The target is a PqqD family peptide modification chaperone from Bacteroidales: MKRTKEFIKRNIAGEIVLVPSGQTAREFNGMVTLTETGEFIWEHIEEAESFNHLVLLILEEYEVDKDTASQDAAGFIMQLLQAGMIRPTGINW

The starting binder is a 120-residue nanobody: ELQLVESGGGLVQAGGSLTVSCAASGDISNILIMGWSRQAPGKERELVAEINMFGDTDYADTVKGRFTISRDNAKNTLYLQMNSLKPEDTAMYYCAAHILSPGAGDNIHWGQGTQVTVSG

Numbering runs sequentially along each chain, not by an antibody scheme. All structures here are predicted, and the verdicts on binding are computed from them rather than measured.

The site combines a helical surface with a loop near the target's C-terminus. On the helices, binder L100 and P102 (CDR3) cover target F51, Q71, A74, I77 and M78, while binder M53 and F54 (CDR2) meet target L81. Along the loop, binder D56 forms a salt bridge with target R87, and binder N52 hydrogen-bonds to the backbone of target I91.

Binder I33 (CDR1) rests against target I91 and N92, while binder H98 (CDR3) has no stable partner. Is I33→V + H98→L a predicted gain, a loss or neutral for binding? A gain, and both replacements carry forward. The binder shifts, setting V33 against target P88, G90 and I91, and L98 against I91. Binder L32 now reaches target L81 and binder E50 reaches target G90, although binder N52 loses its hydrogen bond. The two aliphatic side chains probably suit this largely nonpolar stretch of loop.

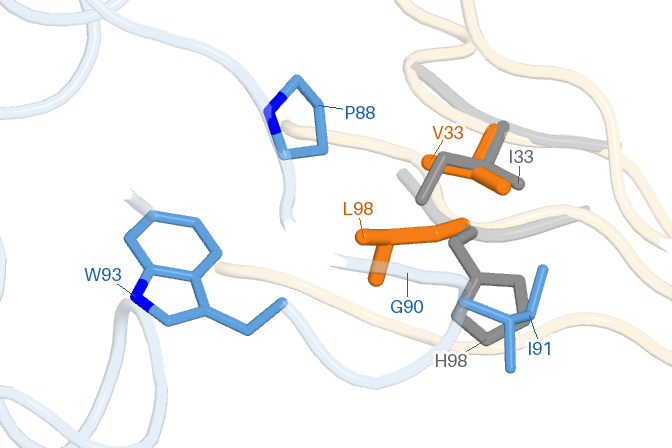
I33→V + H98→L, with the old binder laid onto the new pose, showing old side chains in gray, new ones in orange and target P88, G90, I91 and W93 in blue. The close-ups each come from a single predicted structure, whose polar contacts are dashed; a bond that most other predictions lack is treated as absent in the text.

Binder V33 now touches target P88, G90 and I91, and binder I108 (CDR3) touches target N92. Is V33→L + I108→H predicted to improve on the best design so far? No, it is a large step backward. The pose moves, L33 meets only target N92, H108 finds no lasting partner, and binder L32, E50 and L98 lose their new contacts. Leucine may be too long for the space valine fills, though histidine could share the blame.

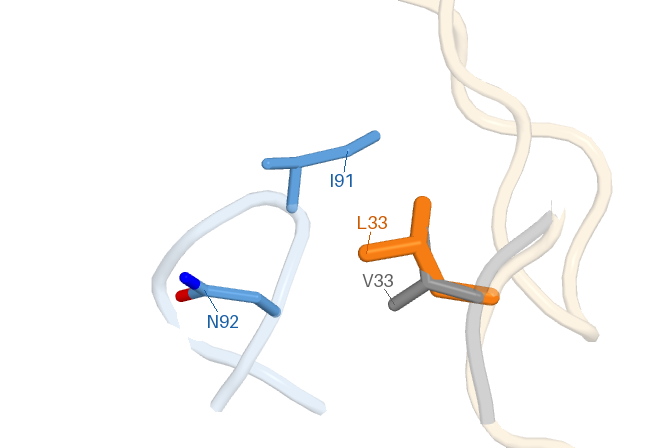
V33→L beside target I91 and N92, with the old binder laid onto the new pose.

Binder F54 lies against target L81, R87 and P88, while binder A104 (CDR3) grazes target N52. Is F54→V + A104→N expected to weaken or strengthen the association? It weakens it greatly, leaving no reliable predicted pose. Valine plausibly cannot span helix and loop as the aromatic ring does, but its effect is not isolated.

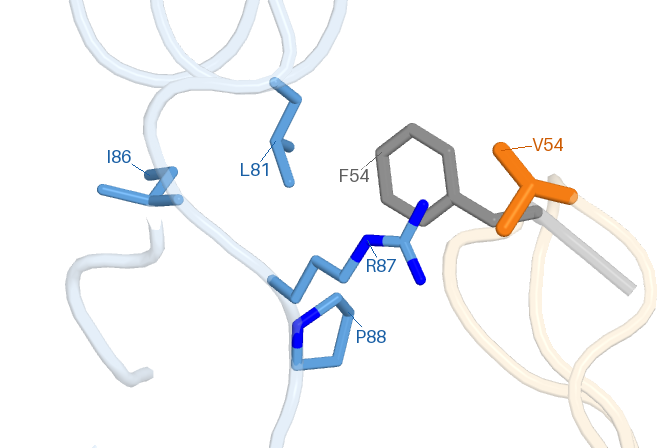
F54→V laid onto the earlier pose, near target L81, I86, R87 and P88.

Binder L32 (CDR1) contacts target L81, and binder I108 contacts target N92. Does L32→S + I108→L count as a gain, a loss or neutral for modelled binding? A large loss. The binder cannot be placed with confidence. Small, polar serine would give up a leucine-to-leucine contact, and the altered branching at 108 may also matter.

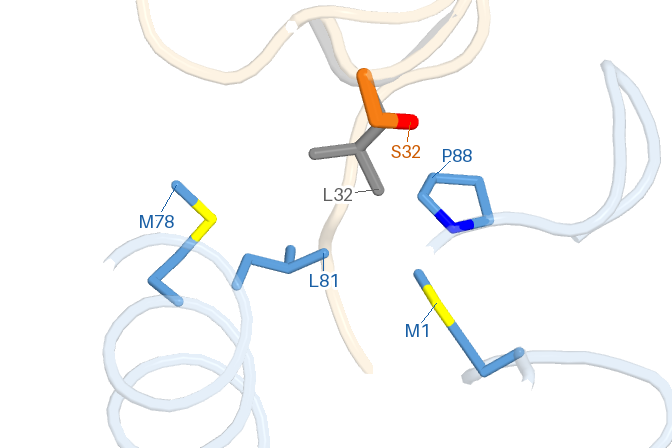
L32→S laid onto the earlier pose, near target M1, M78, L81 and P88.

In CDR3, binder L98 sits on target I91, and binder D106 brushes target N52. Would L98→I + D106→S be a predicted improvement? No, it falls far behind, with no dependable pose. Isoleucine branches closer to the backbone than leucine and may fit poorly, or the aspartate may matter more than its faint contact suggests.

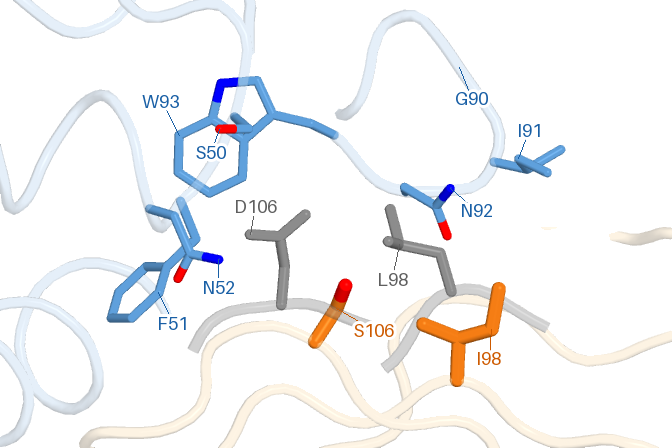
L98→I + D106→S, with target residues including N52, I91 and W93.

Binder L32 leans on target L81, while binder A97, at the base of CDR3, only skims target I91. Does L32→D + A97→L weaken or strengthen the predicted association? It weakens it sharply, and no convincing pose emerges. A charge beside a hydrophobic residue is probably costly, and added bulk at 97 could disturb CDR3.

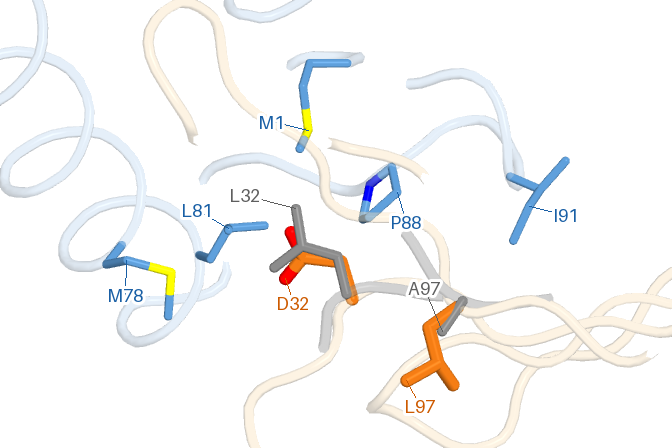
L32→D + A97→L laid onto the earlier pose, near target M78, L81, P88 and I91.

Binder P102 touches target Q71 and A74 on a helix, while binder N107 (CDR3) makes no steady contact. Is P102→V + N107→E a gain, a loss or neutral for computed binding? A gain, and both replacements are kept. V102 lies against target S70 and Q71. E107 nestles against target F51 and N52, hydrogen-bonding to their backbones and to target S50 and N52. Glutamate's longer reach and hydrogen-bond-accepting carboxylate offer a likely explanation, though it is not tested alone.

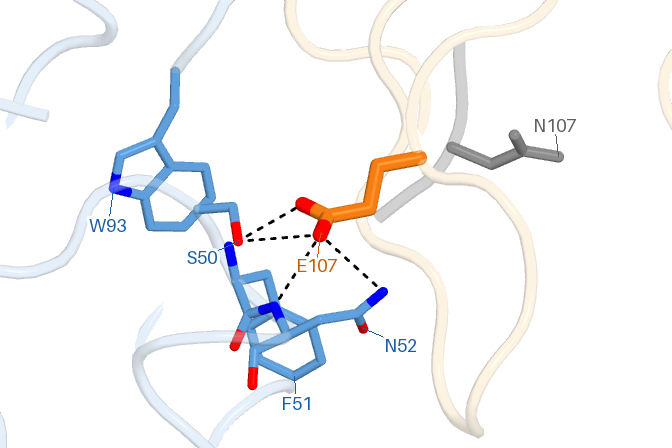
N107→E beside target S50, F51, N52 and W93.

Binder I99 (CDR3) has no persistent target contact, and binder I108 meets target N92. Is I99→T + I108→V predicted to beat the best design so far? No, it is a step backward. T99 also lacks a partner, and V108 moves to target I91. Some contacts appear elsewhere, but binder V33, M53 and L98 lose target G90, L81 and W93, respectively. A change in how CDR3 is supported may be spreading across the interface.

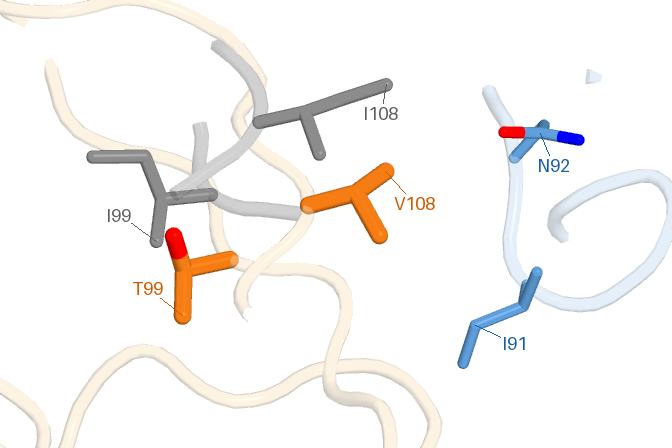
I99→T + I108→V, with target I91 and N92.

Binder D58 (CDR2) has no regular partner, and binder I108 again starts against target N92. Is D58→K + I108→V expected to weaken or strengthen the association? It does neither, and the pair is not kept. K58 hydrogen-bonds to the backbone of target T89, while V108 only grazes target I91 and N92. The new bond may offset looser packing, or both may matter little.

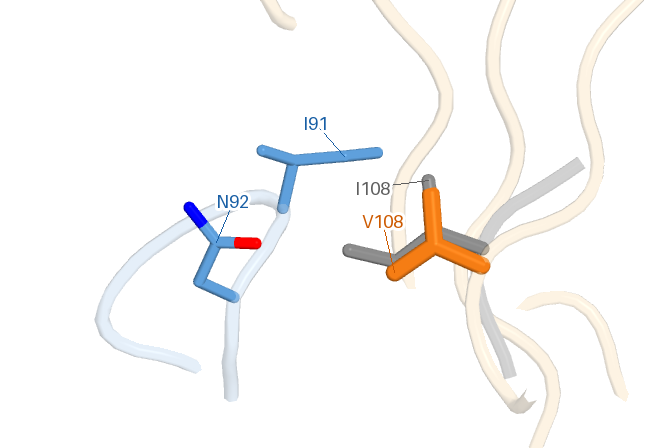
I108→V beside target I91 and N92.

Binder F54 covers target L81, R87 and P88, and binder L100 sits among target F51, A74, I77 and W93. Is F54→Y + L100→G a predicted gain, a loss or neutral? A large loss, with no trustworthy pose. Glycine would leave a hydrophobic patch uncovered, and tyrosine's hydroxyl may add a penalty of its own.

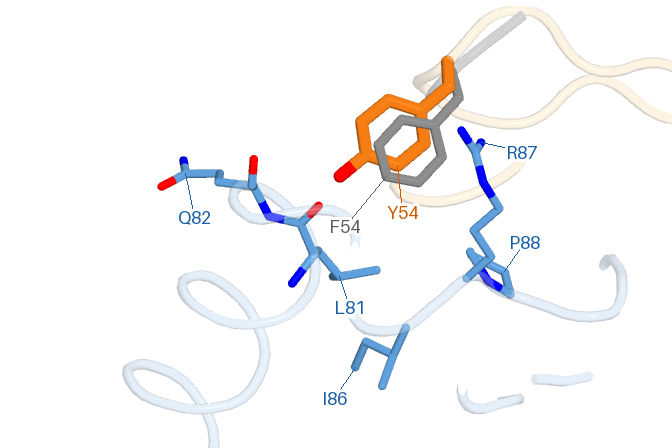
F54→Y laid onto the earlier pose, near target L81, Q82, R87 and P88.

Neither D58 nor I99 of the binder steadily touches the target. Does the prediction make D58→K + I99→T an improvement? No, a step backward. K58 again bonds to the backbone of target T89, and binder D106 gains contacts, but binder L98 loses target W93, and binder V102 and G103 lose target S70. Since D58→K + I108→V is neutral and each does worse with T99, threonine is the likely culprit, perhaps because isoleucine helps shape CDR3.

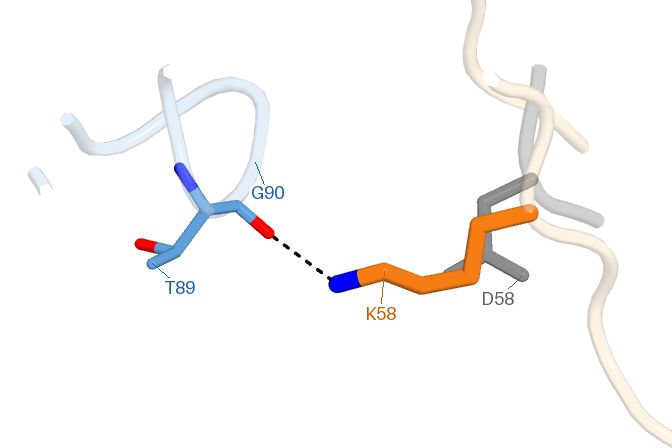
D58→K beside target T89 and G90.

Binder V102 contacts target S70 and Q71, and the backbone of binder G105 (CDR3) hydrogen-bonds to target N52. Does V102→F + G105→Y weaken or strengthen the modelled association? It weakens it greatly. F102 keeps only target Q71, Y105 loses the hydrogen bond, and binder L98 and L100 both lose target W93. Two aromatic rings may be more than this part of CDR3 can accommodate.

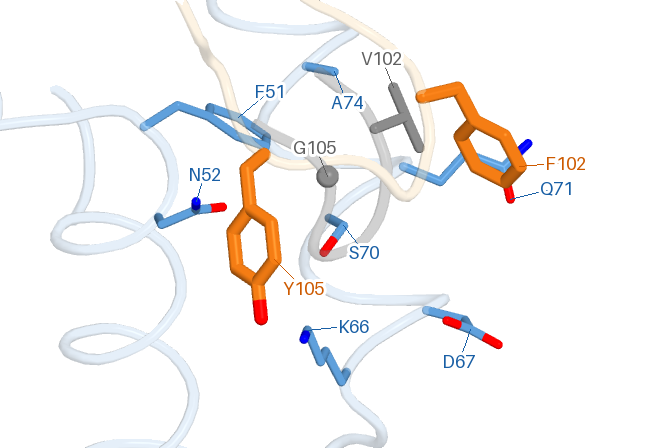
V102→F + G105→Y, with target residues including N52, S70, Q71 and A74.

Binder N30 (CDR1) lightly touches target M78, and binder A96 (CDR3) rests on target I91. Is N30→A + A96→I a gain, a loss or neutral for predicted binding? Neutral, so neither replacement carries forward. A30 has no stable contact, I96 stays on target I91, and binder L47 joins it there. Extra bulk around I91 seems to add little.

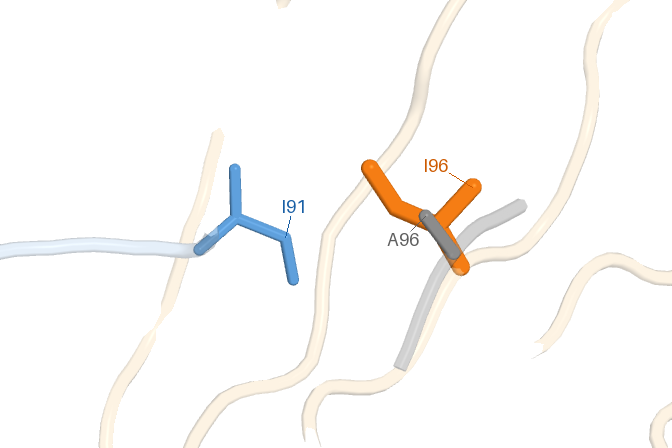
A96→I beside target I91.

Binder F54 spans target L81, R87 and P88, while binder S101 (CDR3) skims target F51, N52 and S70. Is F54→Y + S101→L predicted to improve on the best design so far? No, it is far worse, and its pose is uncertain. Both designs containing Y54 fare badly, suggesting an unwelcome hydroxyl, but leucine at 101 could also crowd the interface.

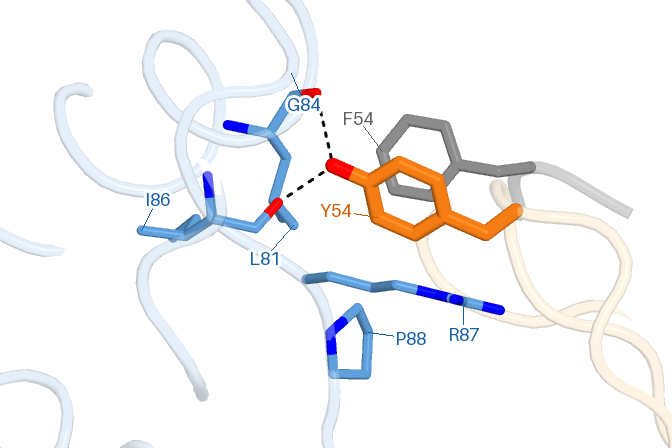
F54→Y beside target L81, G84, I86, R87 and P88.

Binder V102 lies on target S70 and Q71, and binder G105 bonds through its backbone to target N52. Is V102→P + G105→L expected to weaken or strengthen the association? It strengthens it, and both replacements are kept. The restored proline touches target S70, Q71 and A74. L105 preserves the backbone bond to target N52, binder A104 adds another, and binder I108 reaches target I91. Restoring proline and removing glycine both restrict the backbone, which may hold CDR3 in a suitable shape.

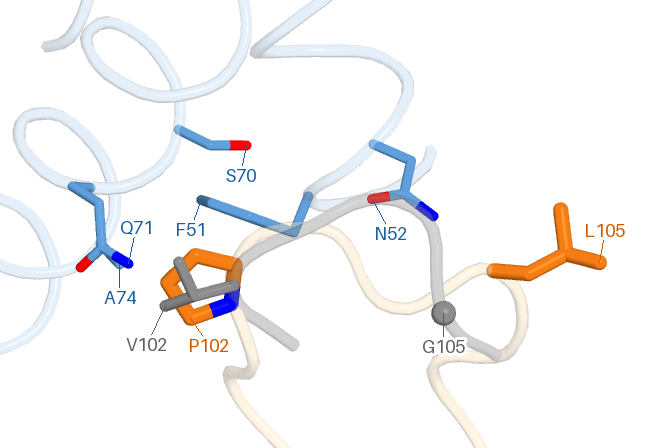
V102→P + G105→L beside target F51, N52, S70, Q71 and A74.

Binder L98 contacts target I91 and W93, and binder P102 contacts target S70, Q71 and A74. Is L98→Q + P102→G a gain, a loss or neutral for computed binding? A large loss. Neither new residue holds a steady contact, the pose shifts, and binder L32 and V33 lose contacts too. Polar glutamine and flexible glycine probably remove hydrophobic packing and loop stiffness together.

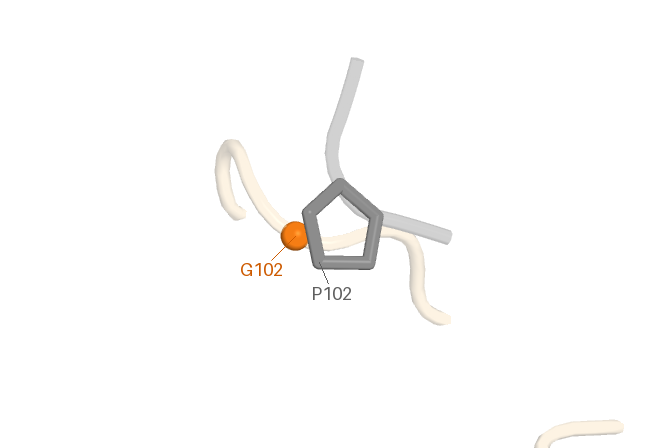
P102→G, with the old binder laid onto the new pose and no target residue close enough to draw.

The best design overall carries I33→V + H98→L + G105→L + N107→E, with proline back at 102. It has a confidently modelled interface and is predicted to bind far better than the start.

Its sequence is: ELQLVESGGGLVQAGGSLTVSCAASGDISNILVMGWSRQAPGKERELVAEINMFGDTDYADTVKGRFTISRDNAKNTLYLQMNSLKPEDTAMYYCAALILSPGALDEIHWGQGTQVTVSG

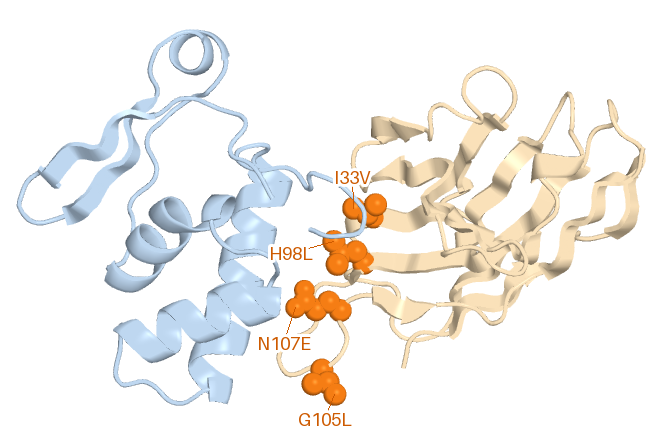
The final complex, with the target in pale blue, the binder in pale orange and side chains that differ from the start as orange spheres.

Against this target, the predictions favor close-fitting hydrophobic side chains flanked by polar anchors. Binder V33, A96, L98 and I108 gather around target I91. Binder L32, M53 and aromatic F54 cover target L81, and binder L100 fills the patch formed by target F51, A74, I77 and M78. On one flank, binder D56 pairs its negative charge with target R87. On the other, binder E107 hydrogen-bonds to target S50, F51 and N52, aided by the backbones of binder A104 and L105, while compact P102 sits against the neighboring helix.

Because the replacements come in pairs, the warnings about single positions are inferences. The predictions disfavor polar residues at binder 32 and 98, stripping the side chain from 100, swapping F54 for valine or tyrosine, and placing aromatic rings at both 102 and 105. They also favor keeping I99, although it makes no steady target contact, and treating even conservative replacements at 33 and 98 with caution.